# Mutating an antibody against a lipocalin-like protein

The surface this antibody covers has two parts: a set of strands carrying hydrophobic and charged side chains, and a neighboring, mostly polar loop. It belongs to a lipocalin-like domain-containing protein from Bacteroidota, and the sequence here may be just one domain of that protein.

Target: MKKITKIGALALSILLTVLLWRCTDADEDHVHNTNTISQMICKAQHGASEFRGEIMEYDKNGNLVSGDFTQEEVEGGYGLVLFAISKSLENDVDLTNIYLTATVTYDEIITPSLSGRHNITGDGIIMTVKSGVGTTRQYRVRGYYE

Starting antibody Fv: VH: EVQLVESGGGLVKPGGSLKLSCTASGFTFDDFNMSWVRQTPEKRLEWVAFINPLGDNTYYPDTVKGRFTISRDNAENTLYLQMSSLKSEDTAIYYCARDADLSLDYWGLGTTLTVSS VL: DIQMTQSPSSLSASLGGRVTITCKASQDIKKGVAWYQHKPGKGPRLLIHYASILAPGIPSRFSGSGSGRDYSFSISNLEPEDVATYYCLQHYRNRSFGAGTKLELK

The predicted pose of the binder on its target:
């Protein structure tokens, strides 16, 4: 649930009380248990084209979770990101040398850094997403030509 | 090259126990889920056990739940299947399989269990 | 449990020909289907996963398609090494296999 709270004209009059509440609210407002990604994009070294990965989420029993899901449904599981690149682009899109970006919702941290170039052929790479509360989820990221 | 090598099959009487092993090489073993699959004498393939990379989540179909235990030793790159209370219908070739990417993408050659009086 | 109904149980076809094997799932499996080749004395070999994706090293004469409950697998330009038993696997919810299709050459 996204809560967008506009702080209106009361913000200045509550400033003194907010300093006391900030100490009590810090852990609640900015610590989230989610460790999933919402999108992953790959981009070739040359050209402007971007490709969206298909994300599959598995629960702790290795069963695919479909549709909207809660963190409880995916906790203890893993993710898979597949990039299907047209074989006609094989000479233009080098999956052994690709840029990656991922989108997270809250305060998740991704390790290792996705900066630089990656080889996502073969078994691909492992990307670990850590929640604000410290729980982790691994994603395997792979690309192939179809 | 990915290799999976099963061992420990044999002949066992009903009610007996046996532990299968599978050694893995050519990939980072502790990055992958693993499964055991068996092929019955009727040539049916049946999945019998799943384990996650850390080894702390396992799952079984009802046909073997409570009798079979999957485990792994990531330091030794080895997968196990402990089988107990064996029945004649457990007679099969048992395969170790890497469980990845909406598939069982690499399999061993299998090891044979025969449960007979 | 998701049941996979595989058809036909056996096939006979000529070299250079084309065959098609089908699997129908008891519910929508979201393309969570894989296809395997199995020869005596060997482990199964992955040919296709996610309904249509060729596994590494698999020639393009193998193909797969489908969605929902209905999936197909085809071999074109049949070669002698294609003599095998073929299985579908659903990997969407647990794992369950079709009964297999034995392919022979005429």
């Amino acid at each position: 649930m996204k809560k967008i709270t506009k702080i209106g004209a009361l913000a200045l009059s509550i400033l003194l009380t907010v300093l006391l509440w900030r100490c009590t609210d810090a852990d609640e407002d900015h610590v989230h248990n989610t460790n999933t990604i919402s999108q992953m994009i790959c981009k070739a070294q040359h050209g402007a084209s971007e490709f969206r990965g298909e994300i599959m989420e598995y629960d702790k029993n290795g069963n695919l979770v479909s549709g909207d899901f809660t963190q409880e449904e995916v906790e203890g599981g893993y993710g898979l990101v597949l990039f299907a690149i047209s074989k006609s682009l094989e000479n233009d899109v080098d999956l052994t040398n690709i840029y990656l970006t991922a989108t997270v919702t809250y305060d998740e941290i991704i390790t290792p850094s996705l900066s630089g170039r990656h080889n996502i052929t073969g078994d691909g790479i492992i990307m670990t997403v850590k929640s604000g509360v410290g729980t982790t989820r691994q994603y395997r990221v792979r690309g192939y030509y179809e | 090259e990915v290799q999976l090598v099963e061992s420990g099959g044999g002949l066992v009487k009903p009610g007996g126990s046996l532990k299968l092993s599978c050694t893995a090489s050519g990939f980072t073993f502790d990055d992958f889920n693993m499964s055991w699959v068996r092929q019955t004498p009727e040539k049916r393939l049946e999945w019998v056990a799943f384990i996650n990379p850390l080894g702390d989540n396992t799952y079984y179909p009802d046909t073997v739940k409570g009798r079979f235990t999957i485990s792994r030793d990531n330091a030794e790159n080895t997968l196990y299947l402990q089988m107990s209370s064996l029945k004649s219908e457990d007679t099969a070739i048992y395969y170790c399989a890497r469980d990845a990417d909406l598939s069982l993408d690499y399999w061993g050659l299998g090891t044979t269990l025969t449960v007979s009086s | 449990d998701i049941q996979m109904t595989q058809s036909p149980s056996s096939l006979s076809a000529s070299l250079g020909g084309r065959v098609t094997i089908t699997c129908k799932a008891s519910q929508d499996i979201k393309k969570g289907v894989a296809w395997y080749q199995h020869k005596p004395g060997k482990g199964p070999r992955l040919l296709i996963h996610y309904a249509s994706i060729l596994a590494p090293g698999i020639p393009s004469r193998f193909s797969g398609s489908g969605s929902g409950r209905d999936y197909s697998f085809s071999i074109s330009n049949l070669e002698p090494e294609d003599v095998a038993t073929y299985y579908c696997l659903q990997h969407y919810r647990n794992r369950s296999f079709g009964a297999g299709t034995k392919l022979e050459l005429k």

All structures and binding effects here are computed predictions, not laboratory measurements. Numbering runs sequentially along each chain rather than following an antibody scheme. Each step makes one mutation in the best design so far and is compared with that design.

## Heavy-chain N to G at position 33

What happens when this CDR-H1 residue gives up its side chain? Predicted binding is about the same, and the asparagine stays. Its hydrogen bond and packing with target Y78 disappear with glycine, but heavy-chain D101 gains a salt bridge to target R140, which may compensate.

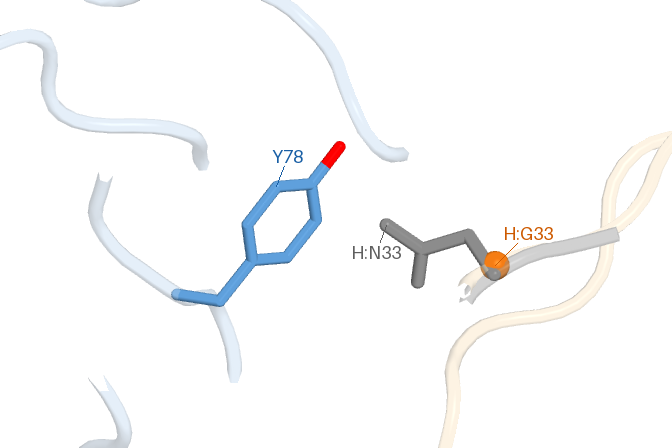
Heavy-chain N to G at position 33, with the old side chain in gray, the new residue in orange and target Y78 in blue. Here and below, any dashes link polar atoms that lie close in one sampled model; a bond that most other predictions lack is treated as absent in the text.

## Heavy-chain F to T at position 50

How does a small polar residue fare in CDR-H2? It underperforms in silico and is dropped. Phenylalanine rests against target N61 and G62, while threonine makes no lasting contact. Light-chain N94 and R95 also lose hydrogen bonds to that loop, suggesting that the ring helps hold it in place.

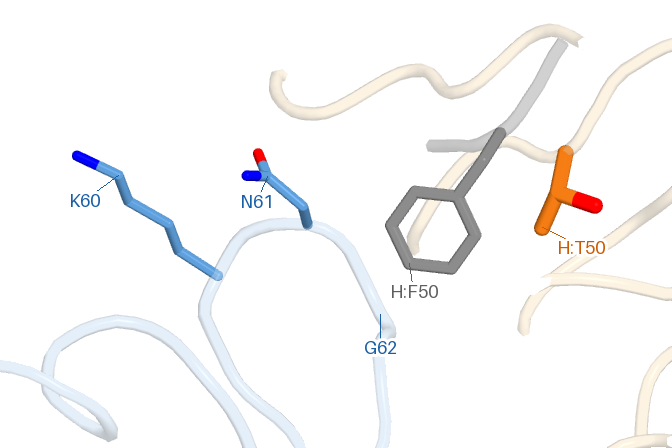
Heavy-chain F to T at position 50, beside target K60, N61 and G62.

## Light-chain Y to S at position 50

What does serine do at this CDR-L2 site? Predicted binding is much weaker, so tyrosine remains. Tyrosine hydrogen-bonds to target E54 and lies against both E54 and M56. Serine also has a hydroxyl, but keeps none of these contacts, probably because it is too short.

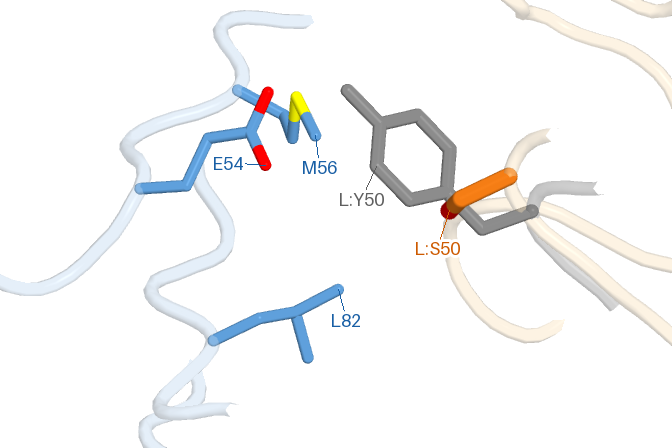
Light-chain Y to S at position 50, with target E54, M56 and L82.

## Heavy-chain T to Q at position 58

Does a longer polar side chain matter here in CDR-H2? Predicted binding hardly moves, and the mutation is not kept. Threonine only grazes target N61 and glutamine finds no stable partner, so there seems to be little at stake.

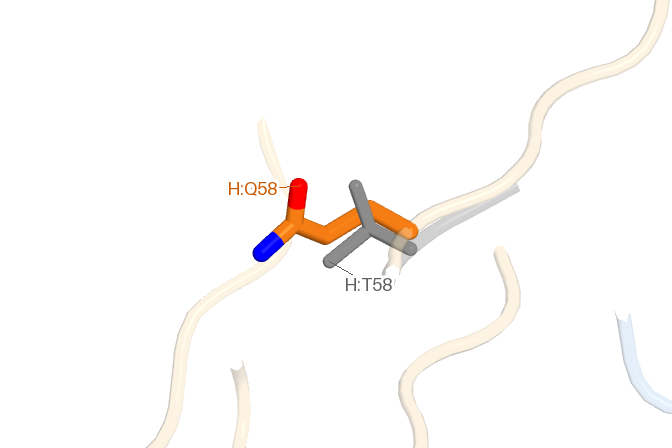
Heavy-chain T to Q at position 58, with no target residue near enough to draw.

## Light-chain R to K at position 93

What comes of exchanging positive residues in CDR-L3? The result is a predicted gain, and K93 joins the best design so far. Arginine sits against target N63 and hydrogen-bonds to the backbone of target L64, whereas lysine merely brushes N63. These reduced contacts do not explain the gain.

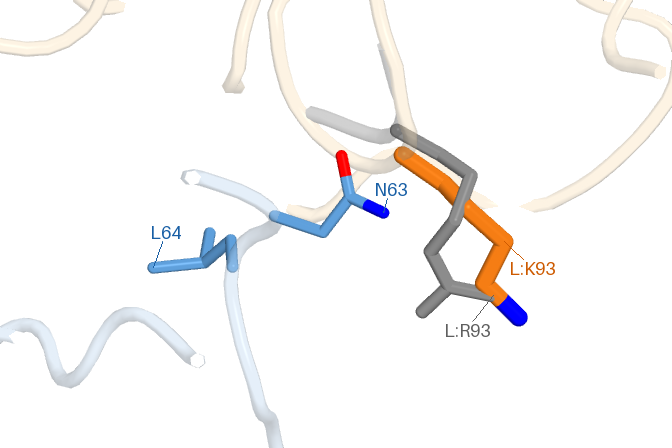
Light-chain R to K at position 93, near target N63 and L64.

## Light-chain G to V at position 32

What if this CDR-L1 glycine acquires a side chain? Predicted binding is stronger, and V32 is carried forward. Glycine has no lasting contact, but valine meets target L64, a hydrophobic pairing that plausibly shields both from water. Meanwhile, heavy-chain L102 replaces heavy-chain D101 against target L80.

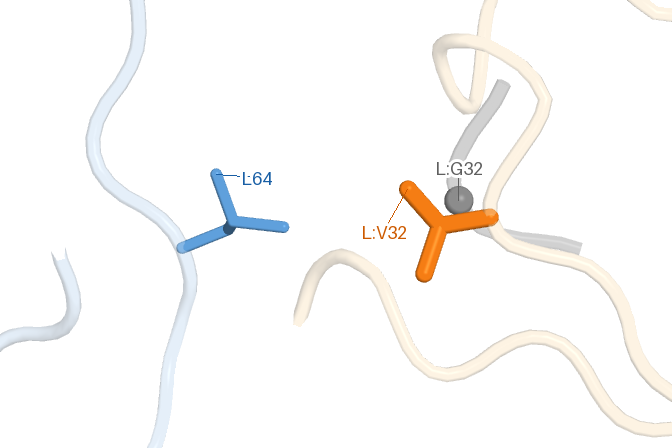
Light-chain G to V at position 32, with target L64.

## Light-chain R to L at position 95

How does a hydrophobic residue suit this part of CDR-L3? It brings a large predicted loss and is discarded. Arginine donates a hydrogen bond to the backbone of target G62, which a leucine side chain cannot do. Heavy-chain D101 also switches its salt bridge from target R142 to R140, so the cost may extend beyond the loop.

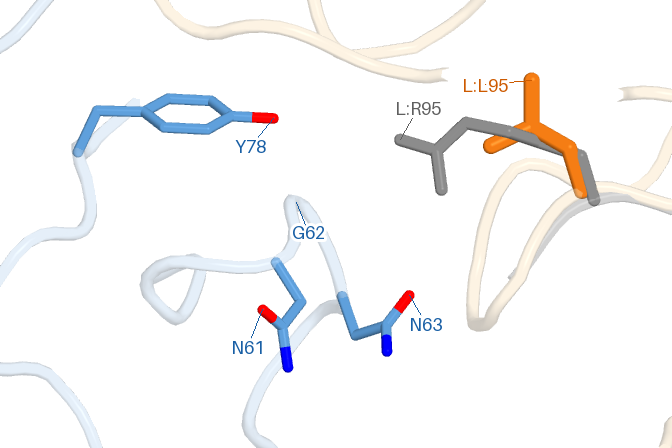
Light-chain R to L at position 95, with target N61, G62, N63 and Y78.

## Heavy-chain R to K at position 98

Does it matter which positive residue sits at the base of CDR-H3? The two perform about equally in silico, and arginine stays. Both form a salt bridge with target D123. Although contacts shift elsewhere, charge appears to count for more than shape here.

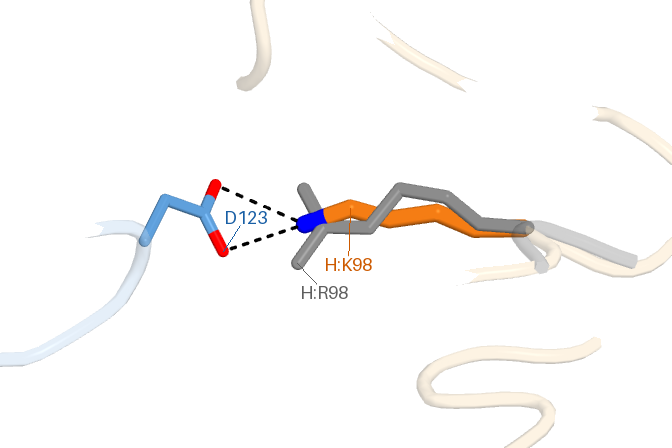
Heavy-chain R to K at position 98, beside target D123.

## Light-chain Y to G at position 50

What follows from removing this side chain altogether? The design underperforms badly in silico and is set aside. Glycine offers nothing to replace tyrosine's hydrogen bond to target E54 or its packing against E54 and M56, and it may also loosen CDR-L2.

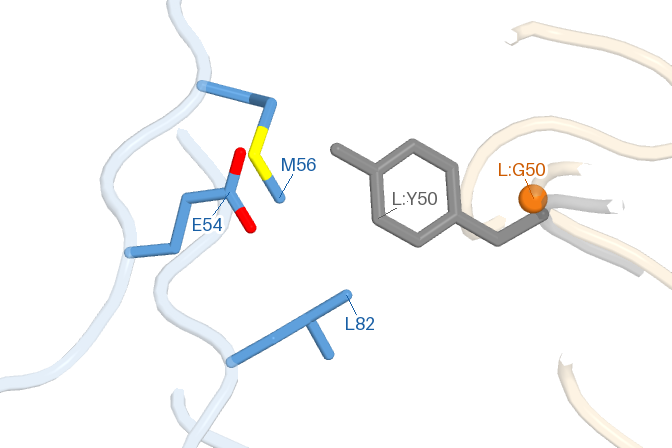
Light-chain Y to G at position 50, with target E54, M56 and L82.

## Heavy-chain N to Y at position 57

How does an aromatic ring fare at this CDR-H2 position? Predicted binding is far weaker, so asparagine is retained. In the best design so far, it touches target K60 and hydrogen-bonds to the backbone of target G76. Tyrosine keeps K60 and adds packing and a hydrogen bond with target N61, but gives up G76. Contacts also rearrange around CDR-H3, so its bulk may disturb the wider fit.

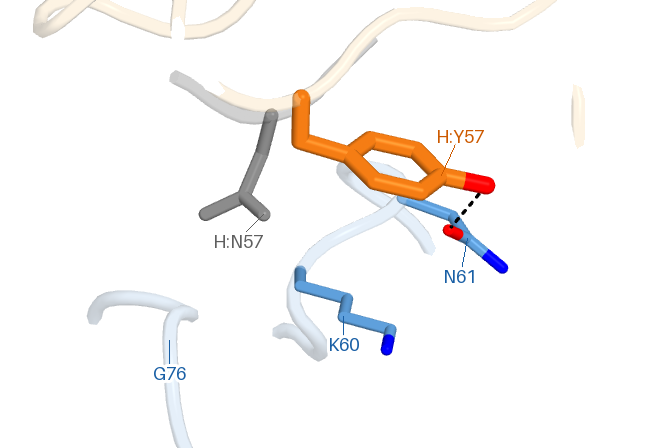
Heavy-chain N to Y at position 57, with target K60, N61 and G76.

## Light-chain Y to Q at position 50

What about a long, flexible amide in place of the ring? This is a large predicted loss, and tyrosine stays. Glutamine only skims target M56, L82 and Y144 and makes no hydrogen bond to E54. Length and polarity apparently cannot replace a broad, rigid surface.

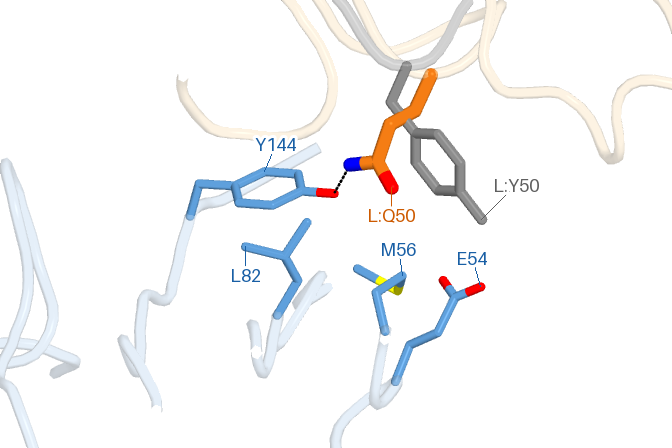
Light-chain Y to Q at position 50, among target E54, M56, L82 and Y144.

## Light-chain I to L at position 53

Does moving a side-chain branch in CDR-L2 make a difference? Predicted binding is essentially unchanged, and isoleucine remains. It leans on target Y144, while leucine touches target E146 instead, in what looks like an even trade.

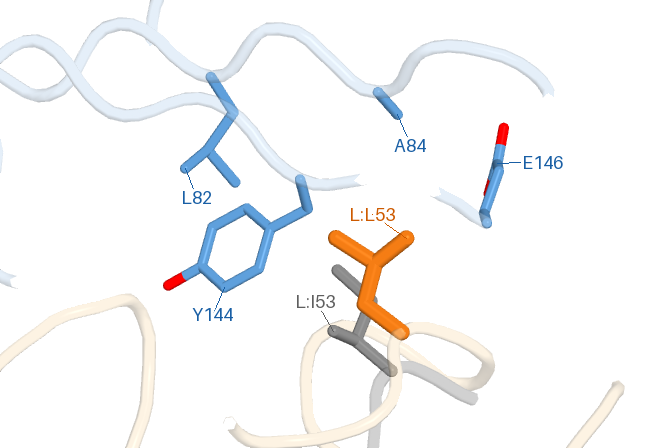
Light-chain I to L at position 53, with target L82, A84, Y144 and E146.

## Heavy-chain Y to I at position 59

What happens when a branched side chain replaces this CDR-H2 ring? Predicted binding is weaker, and the mutation is dropped. Both residues contact target N61, so the cause may be indirect: heavy-chain N33 loses its packing with target Y78, as does light-chain Y92 with target S66, although heavy-chain N57 gains hydrogen bonds.

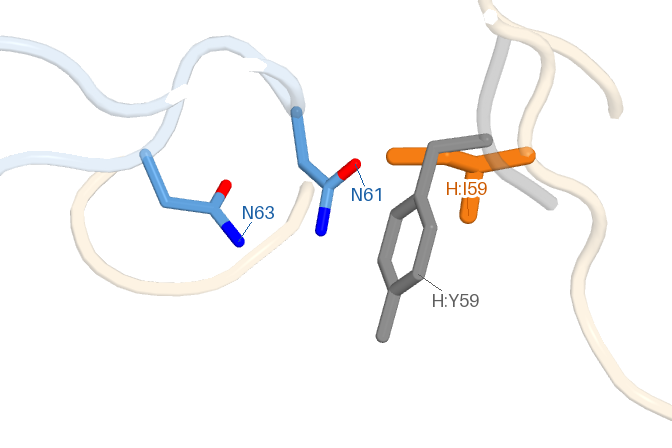
Heavy-chain Y to I at position 59, near target N61 and N63.

## Heavy-chain D to Y at position 31

How does trading an acid for a ring play out in CDR-H1? It underperforms in silico, so aspartate is kept. The hydrogen bond from this residue's backbone to target R140 gives way to packing against target I126. Losing a negative charge near that arginine may contribute too.

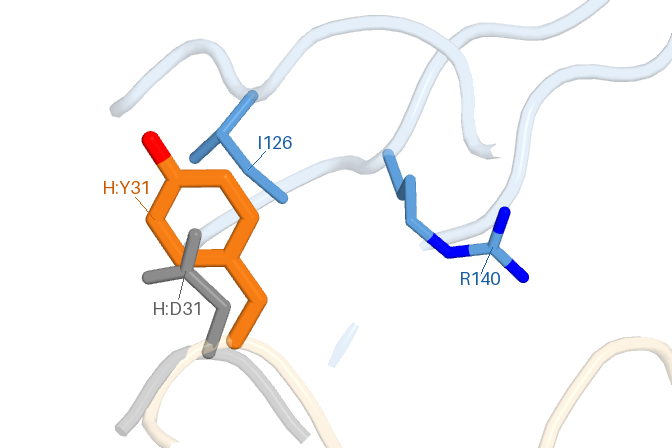
Heavy-chain D to Y at position 31, with target I126 and R140.

## Heavy-chain L to I at position 102

What does leucine's isomer do in CDR-H3? It produces a large predicted loss and is not adopted. Leucine nestles against target M56, Y58 and L80, while isoleucine misses Y58. Next door, heavy-chain D101 loses its packing and salt bridge with target R142. Branching closer to the backbone may force the antibody loop to shift.

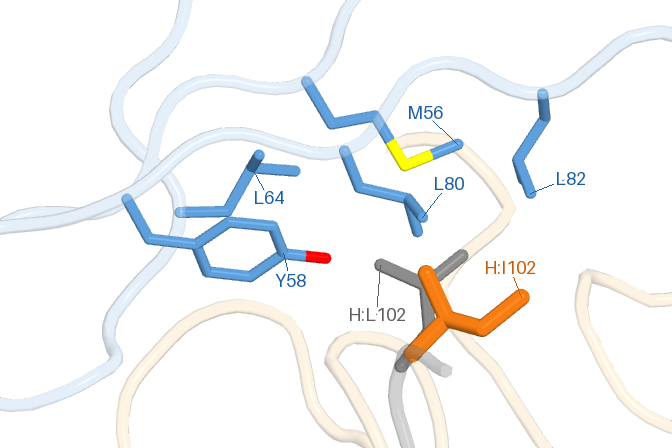
Heavy-chain L to I at position 102, among target M56, Y58, L64, L80 and L82.

## Light-chain Y to K at position 92

How does lysine compare with this CDR-L3 tyrosine? It outperforms tyrosine in silico and enters the best design so far. The backbone-to-backbone hydrogen bond and packing with target L64 survive, while the contacts with target S66 go. The benefit may come from new hydrogen bonds elsewhere, linking heavy-chain N57 to target K60 and N61, and the heavy-chain D101 backbone to target Y58.

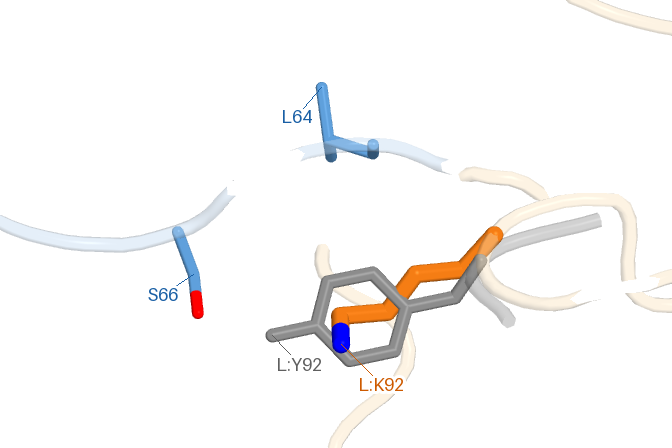
Light-chain Y to K at position 92, beside target L64 and S66.

## Light-chain Y to N at position 50

What does a short amide do at this site? Predicted binding is weaker, and tyrosine is retained. At this stage, tyrosine hydrogen-bonds to target E54 and covers target M56 and L82, whereas asparagine scarcely reaches L82. Heavy-chain N57 also loses its hydrogen bonds to target K60 and N61, and heavy-chain D101 its salt bridge to target R140.

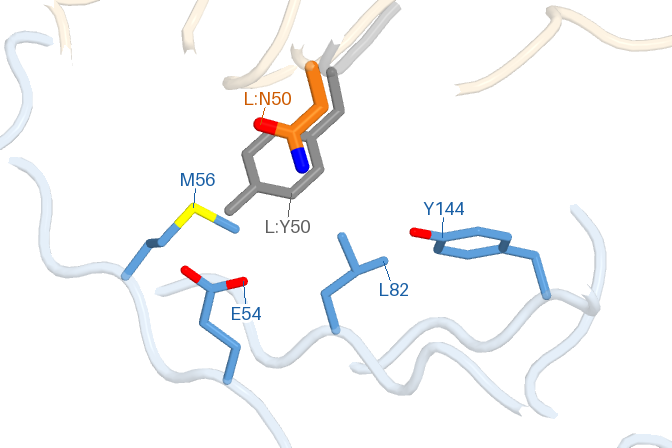
Light-chain Y to N at position 50, with target E54, M56, L82 and Y144.

## The resulting design

The best design overall carries three light-chain mutations: G to V at position 32, Y to K at position 92 and R to K at position 93. Its predicted binding is much stronger than that of the starting antibody, and its interface is modelled with confidence.

Final design: VH: EVQLVESGGGLVKPGGSLKLSCTASGFTFDDFNMSWVRQTPEKRLEWVAFINPLGDNTYYPDTVKGRFTISRDNAENTLYLQMSSLKSEDTAIYYCARDADLSLDYWGLGTTLTVSS VL: DIQMTQSPSSLSASLGGRVTITCKASQDIKKVVAWYQHKPGKGPRLLIHYASILAPGIPSRFSGSGSGRDYSFSISNLEPEDVATYYCLQHKKNRSFGAGTKLELK

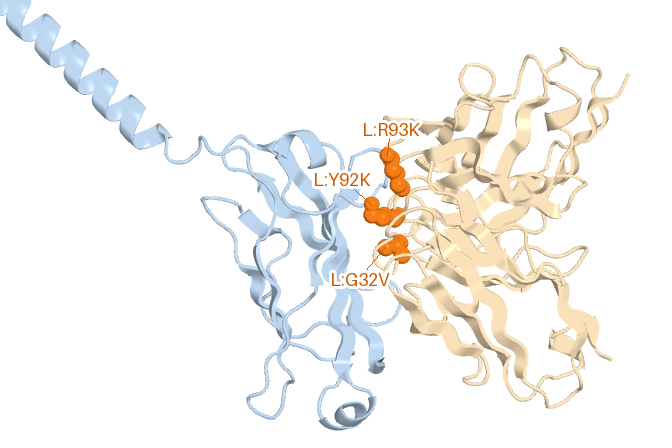
The whole final complex, with the target in pale blue, the binder in pale orange and side chains that differ from the start as orange spheres.

## What this target wants from a binder

Over the strands, the predictions favor closely fitted side chains: a tyrosine at light-chain position 50 to reach target E54 and cover M56 and L82, and a leucine at heavy-chain position 102 against target M56 and L80. Complementary charges accompany them, with heavy-chain D101 facing target R140 and R142, and either arginine or lysine at heavy-chain position 98 facing target D123.

Along the target loop from K60 to L64, they favor hydrogen bonds, often to its backbone, from heavy-chain N57, light-chain N94 and R95, and the backbone of light-chain position 92. The heavy-chain rings F50 and Y59 supply packing. Lysine is preferred at light-chain positions 92 and 93, for reasons the direct contacts leave unclear. Valine is preferred to glycine at light-chain position 32, although in the final model it is light-chain K30 and K92 that rest against target L64.

The predictions argue against shrinking the rings at position 50 of either chain or heavy-chain position 59, placing leucine at light-chain position 95, introducing tyrosine at heavy-chain position 31 or 57, and moving the branch of heavy-chain L102. On this surface, a new local contact appears to be worth less than preserving the fit of the surrounding loops.